Design review of an antibody Fv against ribosomal protein uL24

The target, large ribosomal subunit protein uL24 from candidate phyla bacteria (possibly a single domain of it): MRSNKIKTKKLKFHIKKNDLVEVITGEEKERRGRVLEIISEKTMAIVEGINLVKKHQRARSQTKPSGIVTVPAPIHVSNLVLICPKCGKKAKVRMERIENKRVRICRKCGESIE

The starting Fv, heavy chain (HC) and light chain (LC) variable domains: VH: QVQLVQSGPEVKKPGASVKVSCKASGYTFTKYFISWVRQAPGQGLEWLGWIYPRNGLTNYAQKFQGRVTMTTDTSTSTASMELRSLRSDDTAVYYCARESTLGDDGSSSSFGLGFAPWGQGTLVTVSS VL: DIQMTQSPVSLSASVGDRVTITCRASQSGITKLNWYQQKPGRAPKLLIYYATKLQTGGPSRFSGRGSETEFSLTISSLQPEDFATYYCQQSSFKLATFGQGTKLEIK

Co-folded model of the target and the binder:
């Protein structure tokens, strides 16, 4: 019996949470930041220090008072390029299966990327 | 070469305001955040906030909300910090500092990865 | 609010000694921890960024380690110019917090 799984519409991103990325288009071209969150359904990422906007935040706790805060807004992943943590270059990756895991390999230096 | 040069020392009375300026050279002024940090005599370092010269966004440390204003003038590549309602415990050396570039290893981040370079510091003395 | 606590507050050591200074965060998840060296009358100088990376041109005898809540700075063989005050610092776009400092003095 074959299950009727609805295929998840996640893009197969080479970019993951905590990656260092660089913006390649727009007003913030060449700025870099760490990926804080991937929004797979919209092919977007939230990147620290990039696309900052002011947002009104309601009180959530005694330690998070209400007010205007500065937060990174989502940016489309097509505007981002991975910076390899091993060689420091803008790099595309290839996927390789090693010991029952899919691993990203930097196409420029050949090192694995966590 | 990248430099931050600050305005000279200030002596103020309690209740007054002070404005410290910081002139940047040797890099694209609008590309990098500027932080302000102070150090009271014999004490540690205390962050006041940052300003992003490209669009004027600021973020102030909660302790200084309502008393500090940071501005930039992109035509002169100058950042300024004004501290109002001065008290004697505001006596300190005030530094401007640029967000660091991670430079030659290609791992530069545009925010949050330390401060370099620093200005030479501006002594503000608040005495009654 | 994140508190950064350094140990020791002060330290006496001799040239050639191996010295380790620690920094503890009150919250986990710290990834961007920096170390600064400051000599009297001078601005702080960035030494280590992202917990482990030596700033370009920095002496190789300095190294950083740690993650999450516990970080350390090690000087493998102390030189006369290393006597200074050292600060750890966590940083994010929301907040930068410095430790209280560690003064390293000649024994």
């Amino acid at each position: 019996m074959r299950s009727n799984k609805i295929k998840t519409k996640k893009l197969k991103f080479h970019i993951k949470k905590n990656d260092l990325v660089e913006v390649i288009t727009g007003e913030e071209k060449e700025r870099r930041g760490r990926v804080l969150e991937i929004i797979s359904e919209k092919t977007m990422a939230i990147v620290e220090g990039i696309n900052l906007v002011k947002k009104h935040q309601r009180a959530r706790s005694q330690t998070k008072p209400s007010g205007i805060v500065t937060v990174p807004a989502p940016i489309h992943v097509s505007n981002l390029v991975l910076i390899c943590p091993k060689c420091g270059k803008k790099a595309k990756v290839r996927m390789e299966r090693i010991e029952n895991k899919r691993v990203r390999i930097c196409r420029k230096c050949g090192e694995s990327i966590e | 070469q990248v430099q931050l040069v600050q305005s000279g020392p200030e002596v103020k009375k309690p209740g007054a305001s002070v404005k410290v300026s910081c002139k940047a050279s040797g890099y694209t002024f609008t590309k990098y955040f500027i932080s302000w940090v102070r150090q009271a005599p014999g004490q540690g370092l205390e962050w006041l906030g940052w300003i992003y010269p490209r669009n004027g966004l600021t973020n102030y440390a909660q302790k200084f909300q309502g008393r500090v204003t940071m501005t930039t003038d992109t035509s002169t590549s100058t950042a300024s910090m004004e501290l109002r309602s001065l008290r004697s415990d505001d006596t300190a050396v005030y530094y401007c500092a640029r967000e660091s570039t991670l430079g030659d290893d290609g791992s530069s981040s545009s925010f949050g990865l330390g401060f370099a370079p620093w200005g030479q510091g501006t002594l503000v003395t608040v005495s009654s | 609010d994140i508190q950064m606590t350094q140990s020791p507050v002060s330290l006496s050591a001799s040239v050639g000694d191996r010295v380790t200074i620690t920094c503890r965060a009150s919250q986990s998840g710290i990834t961007k921890l920096n170390w600064y060296q400051q000599k009297p009358g001078r601005a702080p100088k960035l030494l280590i960024y992202y917990a482990t990376k030596l700033q370009t041109g920095g002496p190789s005898r300095f190294s950083g380690r740690g993650s999450e809540t516990e970080f350390s700075l090690t000087i493998s063989s102390l030189q006369p110019e290393d006597f200074a005050t050292y600060y750890c610092q966590q940083s994010s776009f929301k907040l930068a917090t410095f430790g209280q400092g560690t003064k390293l003095e000649i024994k």

The site lay mostly on the target's strands, where charged residues such as E30, R31, R32 and R34 accompanied the less polar L52, T70 and P72, with E48 in a nearby loop. Binder residues below carry HC or LC, and all others belong to the target. Numbering runs sequentially along each chain and follows no antibody scheme. All structures and binding effects described here were computed, and none was measured.

In the starting design, HC K31 formed a salt bridge with E30, HC E99 with R31, and LC K32 with E48. HC F33, HC W50 and HC L57 gathered around L52, while CDR-H3 hydrogen bonded to R32. LC Y50 made a hydrogen bond to R34, and LC F93 rested against E48 and P72. This design served as the first lead.

The HC K31D variant seemed, in the prediction, to bind far less strongly than the current lead. The lysine, in CDR-H1, had paired with E30 and hydrogen bonded through its backbone to R31. With aspartate there, the complex could not be modelled reliably. Replacing an attraction to E30 with a like charge was the probable cause, and the lysine was kept.

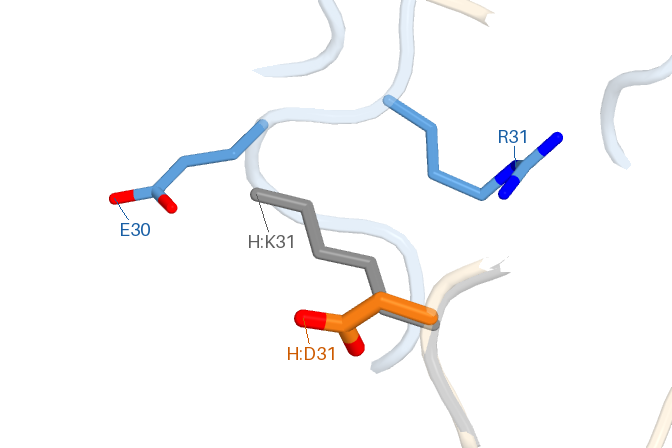
HC K31D laid onto the earlier design's pose near target E30 and R31, with the old side chain gray, the new one orange and target residues blue. The close-ups each come from a single predicted structure, whose polar contacts are dashed; the description keeps to bonds found in a majority of the models.

A variant combining HC S109P and LC K94M was set against the current lead, and its predicted binding was far superior. In CDR-H3, HC S109 had hydrogen bonded to the backbone of R32. The proline lay against R31 and made a main-chain hydrogen bond with R32. In CDR-L3, LC K94 had lacked a lasting contact, whereas the methionine settled against G49 and L52.

The pose also shifted, bringing HC L57 and HC N59 to T70 and HC F111 to E48, while LC F93 left P72. Proline may have steadied the long loop, and methionine may have suited the nonpolar surface at L52, but their contributions could not be separated. Both were carried forward.

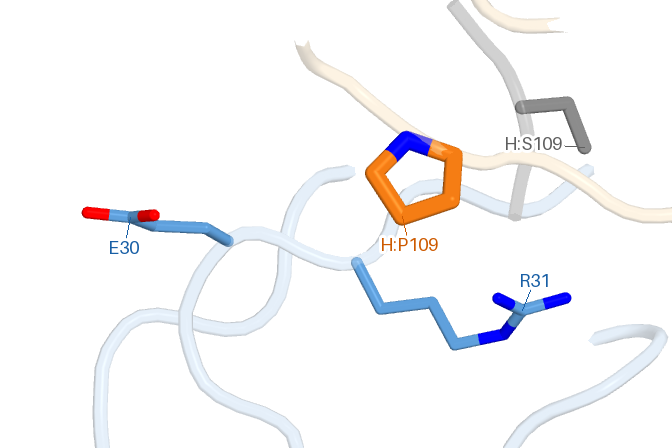
HC S109P near target E30 and R31, with the old binder laid onto the new pose.

Predicted affinity following HC L113F, with the current lead as reference, was roughly maintained. The leucine in CDR-H3 had no persistent contact, and the phenylalanine only grazed L20 and R34. The larger side chain apparently buried too little surface to matter, so the lead was unchanged.

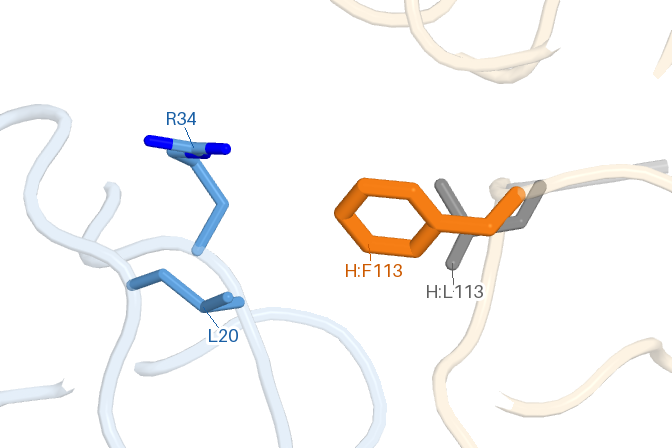
HC L113F with target L20 and R34.

With LC Y50S present, the binder's modelled hold on the target tightened. By this stage the CDR-L2 tyrosine merely brushed L20 and R34. The serine made no regular contact, and LC K32 stopped packing against E48. These contacts did not explain the gain, although they suggested that the ring had been dispensable. This variant became the current lead.

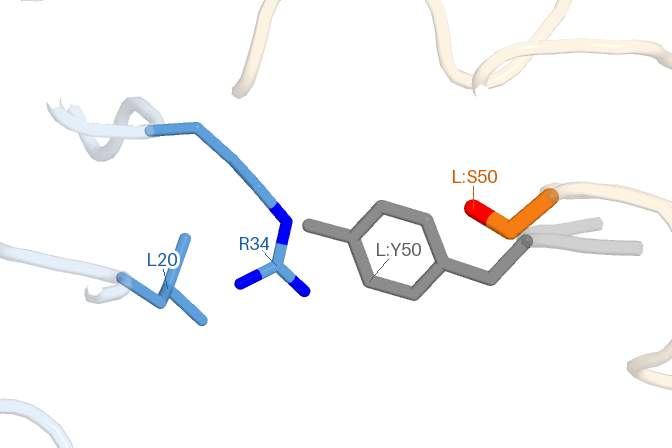
LC Y50S with target L20 and R34.

When HC F111S was tested computationally, it came out behind the current lead. The CDR-H3 phenylalanine had lain against E48. The serine instead hydrogen bonded to R31, and HC N59 lost its bond to the T70 backbone. A small polar group on a presumably solvent-accessible arginine seemed a poor exchange for the ring's packing, and the phenylalanine stayed.

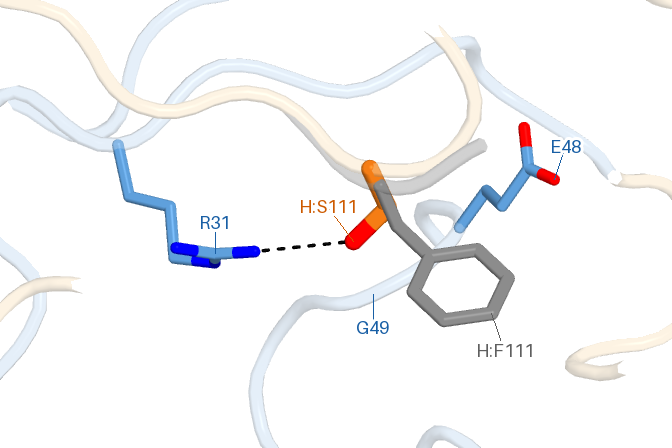
HC F111S with target R31, E48 and G49.

Once HC Y52W was made, the predicted interaction was weakened. The tyrosine in CDR-H2 had only skimmed E28, R31 and L52. The tryptophan pressed against R31, and HC S108 gained a hydrogen bond to R32, so the contacts gave no clear reason for the decline. Extra bulk may have been awkward around an arginine already engaged by other binder residues. The substitution was dropped.

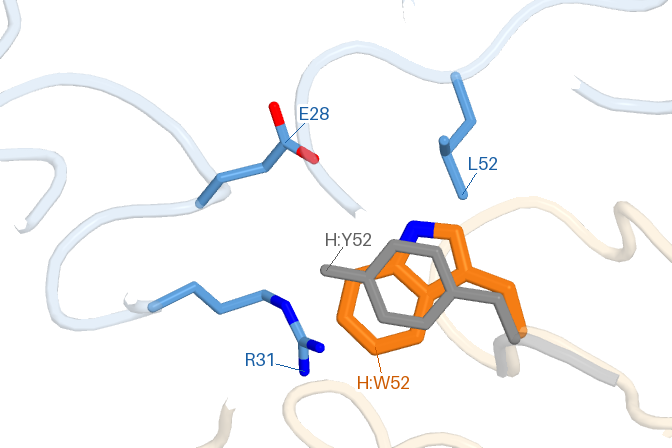
HC Y52W with target E28, R31 and L52.

The HC E99D variant appeared to bind far less strongly than the current lead in the model. The CDR-H3 glutamate had formed a salt bridge with R31, but the aspartate held no stable contact. The bridge from HC K31 to E30 also disappeared, as did the packing of HC F33 on R31 and HC W50 on L52. Aspartate keeps the charge but is one methylene shorter, which suggested that reach mattered and that this bridge helped seat the surrounding heavy chain. Glutamate was retained.

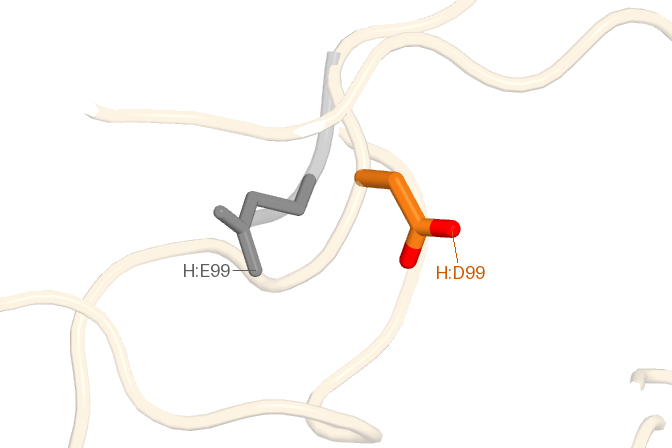
HC E99D, with the old binder laid onto the new pose.

The HC P109D variant was compared with the current lead, and its computed binding was far inferior. The aspartate gave up the proline's packing on R31 and main-chain bond with R32, and formed a salt bridge with R34. HC Y52 engaged R31, but the like-charged HC R54 also came close to it. Meanwhile HC E99 lost R31, and the contacts of HC F33 with R31 and HC W50 with L52 fell away. The new charge pair seemed to come at the cost of a more valuable arrangement around R31. Proline remained in place.

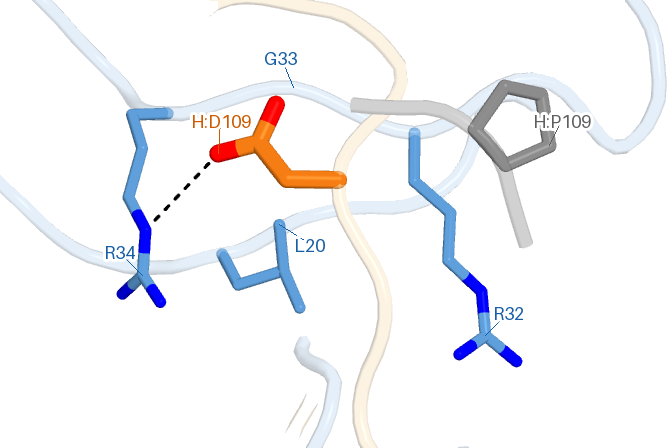
HC P109D near target L20, R32, G33 and R34, with the old binder laid onto the new pose.

Following HC F33M together with HC L57W, predicted affinity fell sharply relative to the current lead. HC F33 in CDR-H1 had packed against R31 and L52, whereas the methionine made only glancing contact with them and G49. In CDR-H2, the tryptophan kept the leucine's contacts with L52 and K54 but exchanged T70 for V53. HC N59 also let go of T70, and HC R54 traded its bond to the E27 backbone for salt bridges with E27 and E28. Looser packing at R31 and the loss of T70 were both plausible causes, so neither substitution could be blamed alone. Neither was kept.

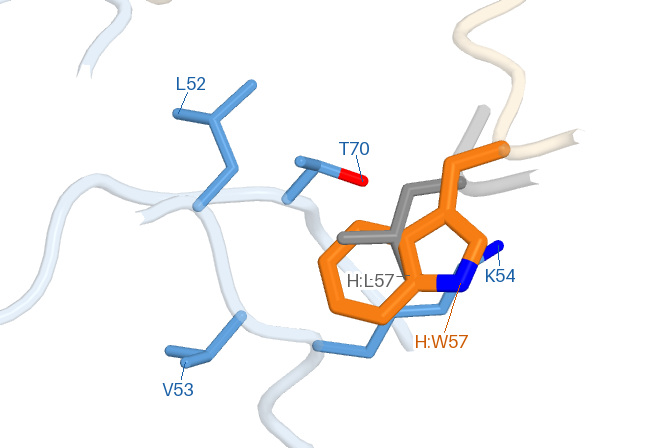
HC L57W with target L52, V53, K54 and T70.

With HC E99I in place, the binder's predicted hold loosened greatly. Isoleucine could not reproduce the glutamate's salt bridge with R31, and no dependable pose emerged. Together with the aspartate result, this suggested that the position needed both a negative charge and the length to deliver it. The current lead stood.

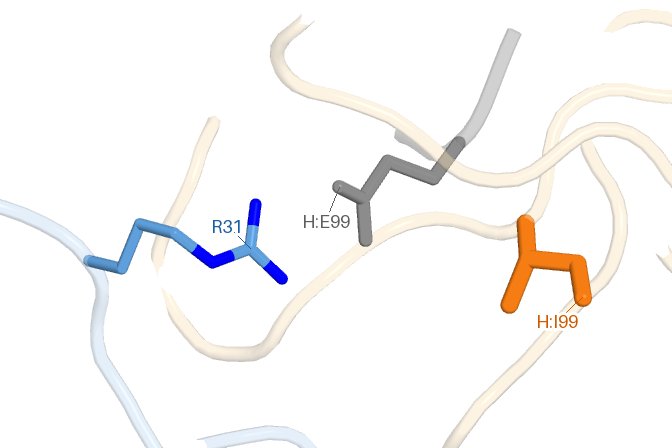
HC E99I with target R31.

When LC K32N was modelled, it came out ahead of the current lead. The CDR-L1 lysine had leaned against R34 while forming a salt bridge with E48. The asparagine hydrogen bonded to both. A neutral amide can donate and accept hydrogen bonds, which probably suited these opposite charges better than a positive group beside R34.

The heavy chain contacts changed as well. HC D104 gained a salt bridge with K89, and HC F111 gained a main-chain bond with R32 and packing on G49. HC S110 released R32, and HC R54 no longer packed against E27. The variant became the current lead.

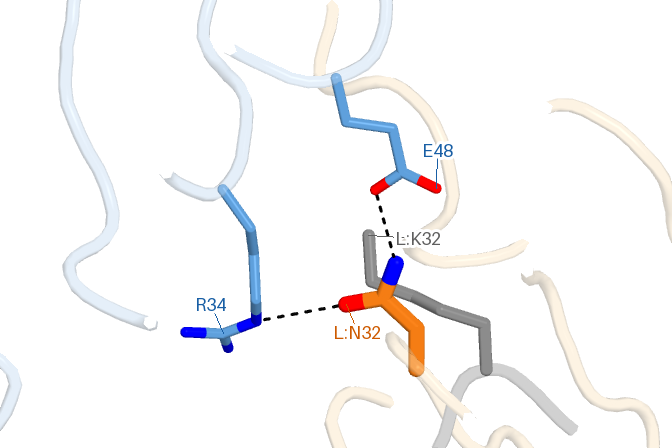
LC K32N with target R34 and E48.

Once HC R54E was made, the computed interaction was preserved much as in the current lead. The CDR-H2 arginine had hydrogen bonded to the backbone of E27, and the glutamate placed a like charge near that residue. The contacts did not account for this tolerance, though solvent at the edge of the interface may have screened the repulsion. The arginine was kept.

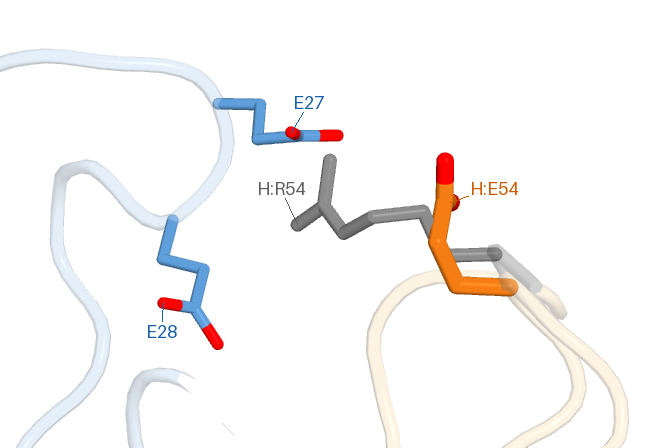
HC R54E with target E27 and E28.

A variant carrying LC S50Y and LC F93W seemed, by prediction, to bind about as strongly as the current lead. LC S50 had by now acquired a hydrogen bond to R34, which the tyrosine replaced with packing on L20 and R34. LC F93 had no consistent contact, while the tryptophan reached L36, I46 and P72 and hydrogen bonded through its backbone to E48.

LC M94 also gained a backbone bond to E48, and HC S110 returned to R32. However, HC F111 lost R32 and G49, and HC L113 lost its packing on L20. Light chain gains may have been offset in CDR-H3, or a useful tryptophan may have been masked by the restored tyrosine. The pair was not adopted.

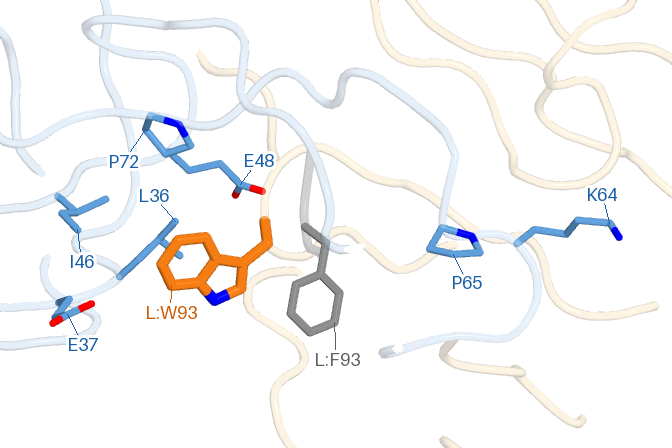
LC F93W with target L36, E37, I46, E48, K64, P65 and P72.

A variant with HC E99D and HC F111Y was set against the current lead, and its predicted binding was far inferior. HC E99 had paired with R31, while HC F111 had packed against E48 and G49 and shared a main-chain bond with R32. The variant gave no trustworthy pose from which to read new contacts. Because HC E99D alone had already been very damaging, the result said little about the tyrosine. Both were discarded.

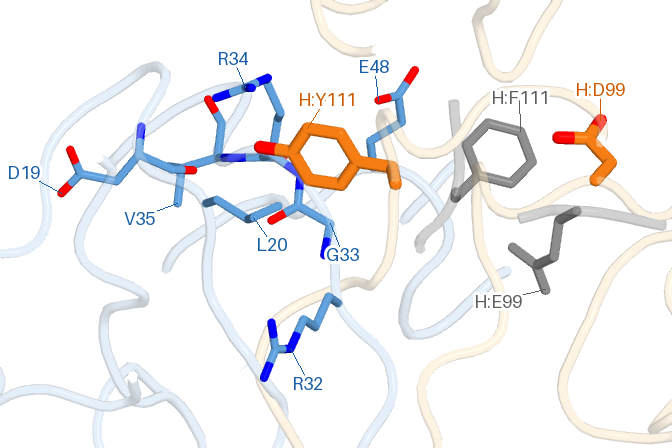
HC F111Y and HC E99D laid onto the earlier design's pose, near target D19, L20, R32, G33, R34, V35 and E48.

The best design overall carried HC S109P, LC K32N, LC Y50S and LC K94M. It was predicted to bind far better than the starting Fv, and its interface was modelled with confidence.

Its sequence was: VH: QVQLVQSGPEVKKPGASVKVSCKASGYTFTKYFISWVRQAPGQGLEWLGWIYPRNGLTNYAQKFQGRVTMTTDTSTSTASMELRSLRSDDTAVYYCARESTLGDDGSSPSFGLGFAPWGQGTLVTVSS VL: DIQMTQSPVSLSASVGDRVTITCRASQSGITNLNWYQQKPGRAPKLLIYSATKLQTGGPSRFSGRGSETEFSLTISSLQPEDFATYYCQQSSFMLATFGQGTKLEIK

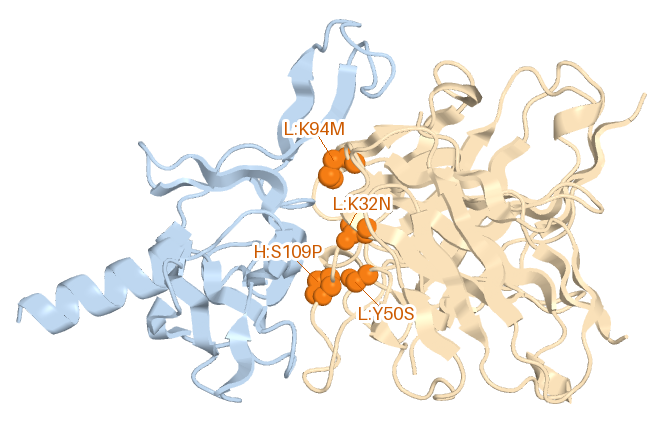
The whole final complex, with the target pale blue, the binder pale orange and side chains that differ from the start shown as orange spheres.

The predictions favored an interface anchored on E30 and R31, met by lysine at HC 31 and specifically glutamate at HC 99. Proline at HC 109 and phenylalanine at HC 111 supplied packing and main-chain bonds to R32. The surface around L52 and T70 was covered by HC F33, HC W50, HC L57 and LC M94, with HC N59 bonding to the T70 backbone, although those residues were not tested singly. Near R34 and E48, the models preferred small, neutral polar side chains, namely asparagine at LC 32 and serine at LC 50.

The predictions argued against aspartate at HC 31 or HC 109, shortening or neutralizing HC E99, shrinking HC F111 to serine, enlarging HC Y52 to tryptophan, and combining HC F33M with HC L57W. HC 54 and HC 113 tolerated the changes tried without benefiting. New contacts generally failed to pay when the existing ones around R31, R32 and L52 were given up to make them.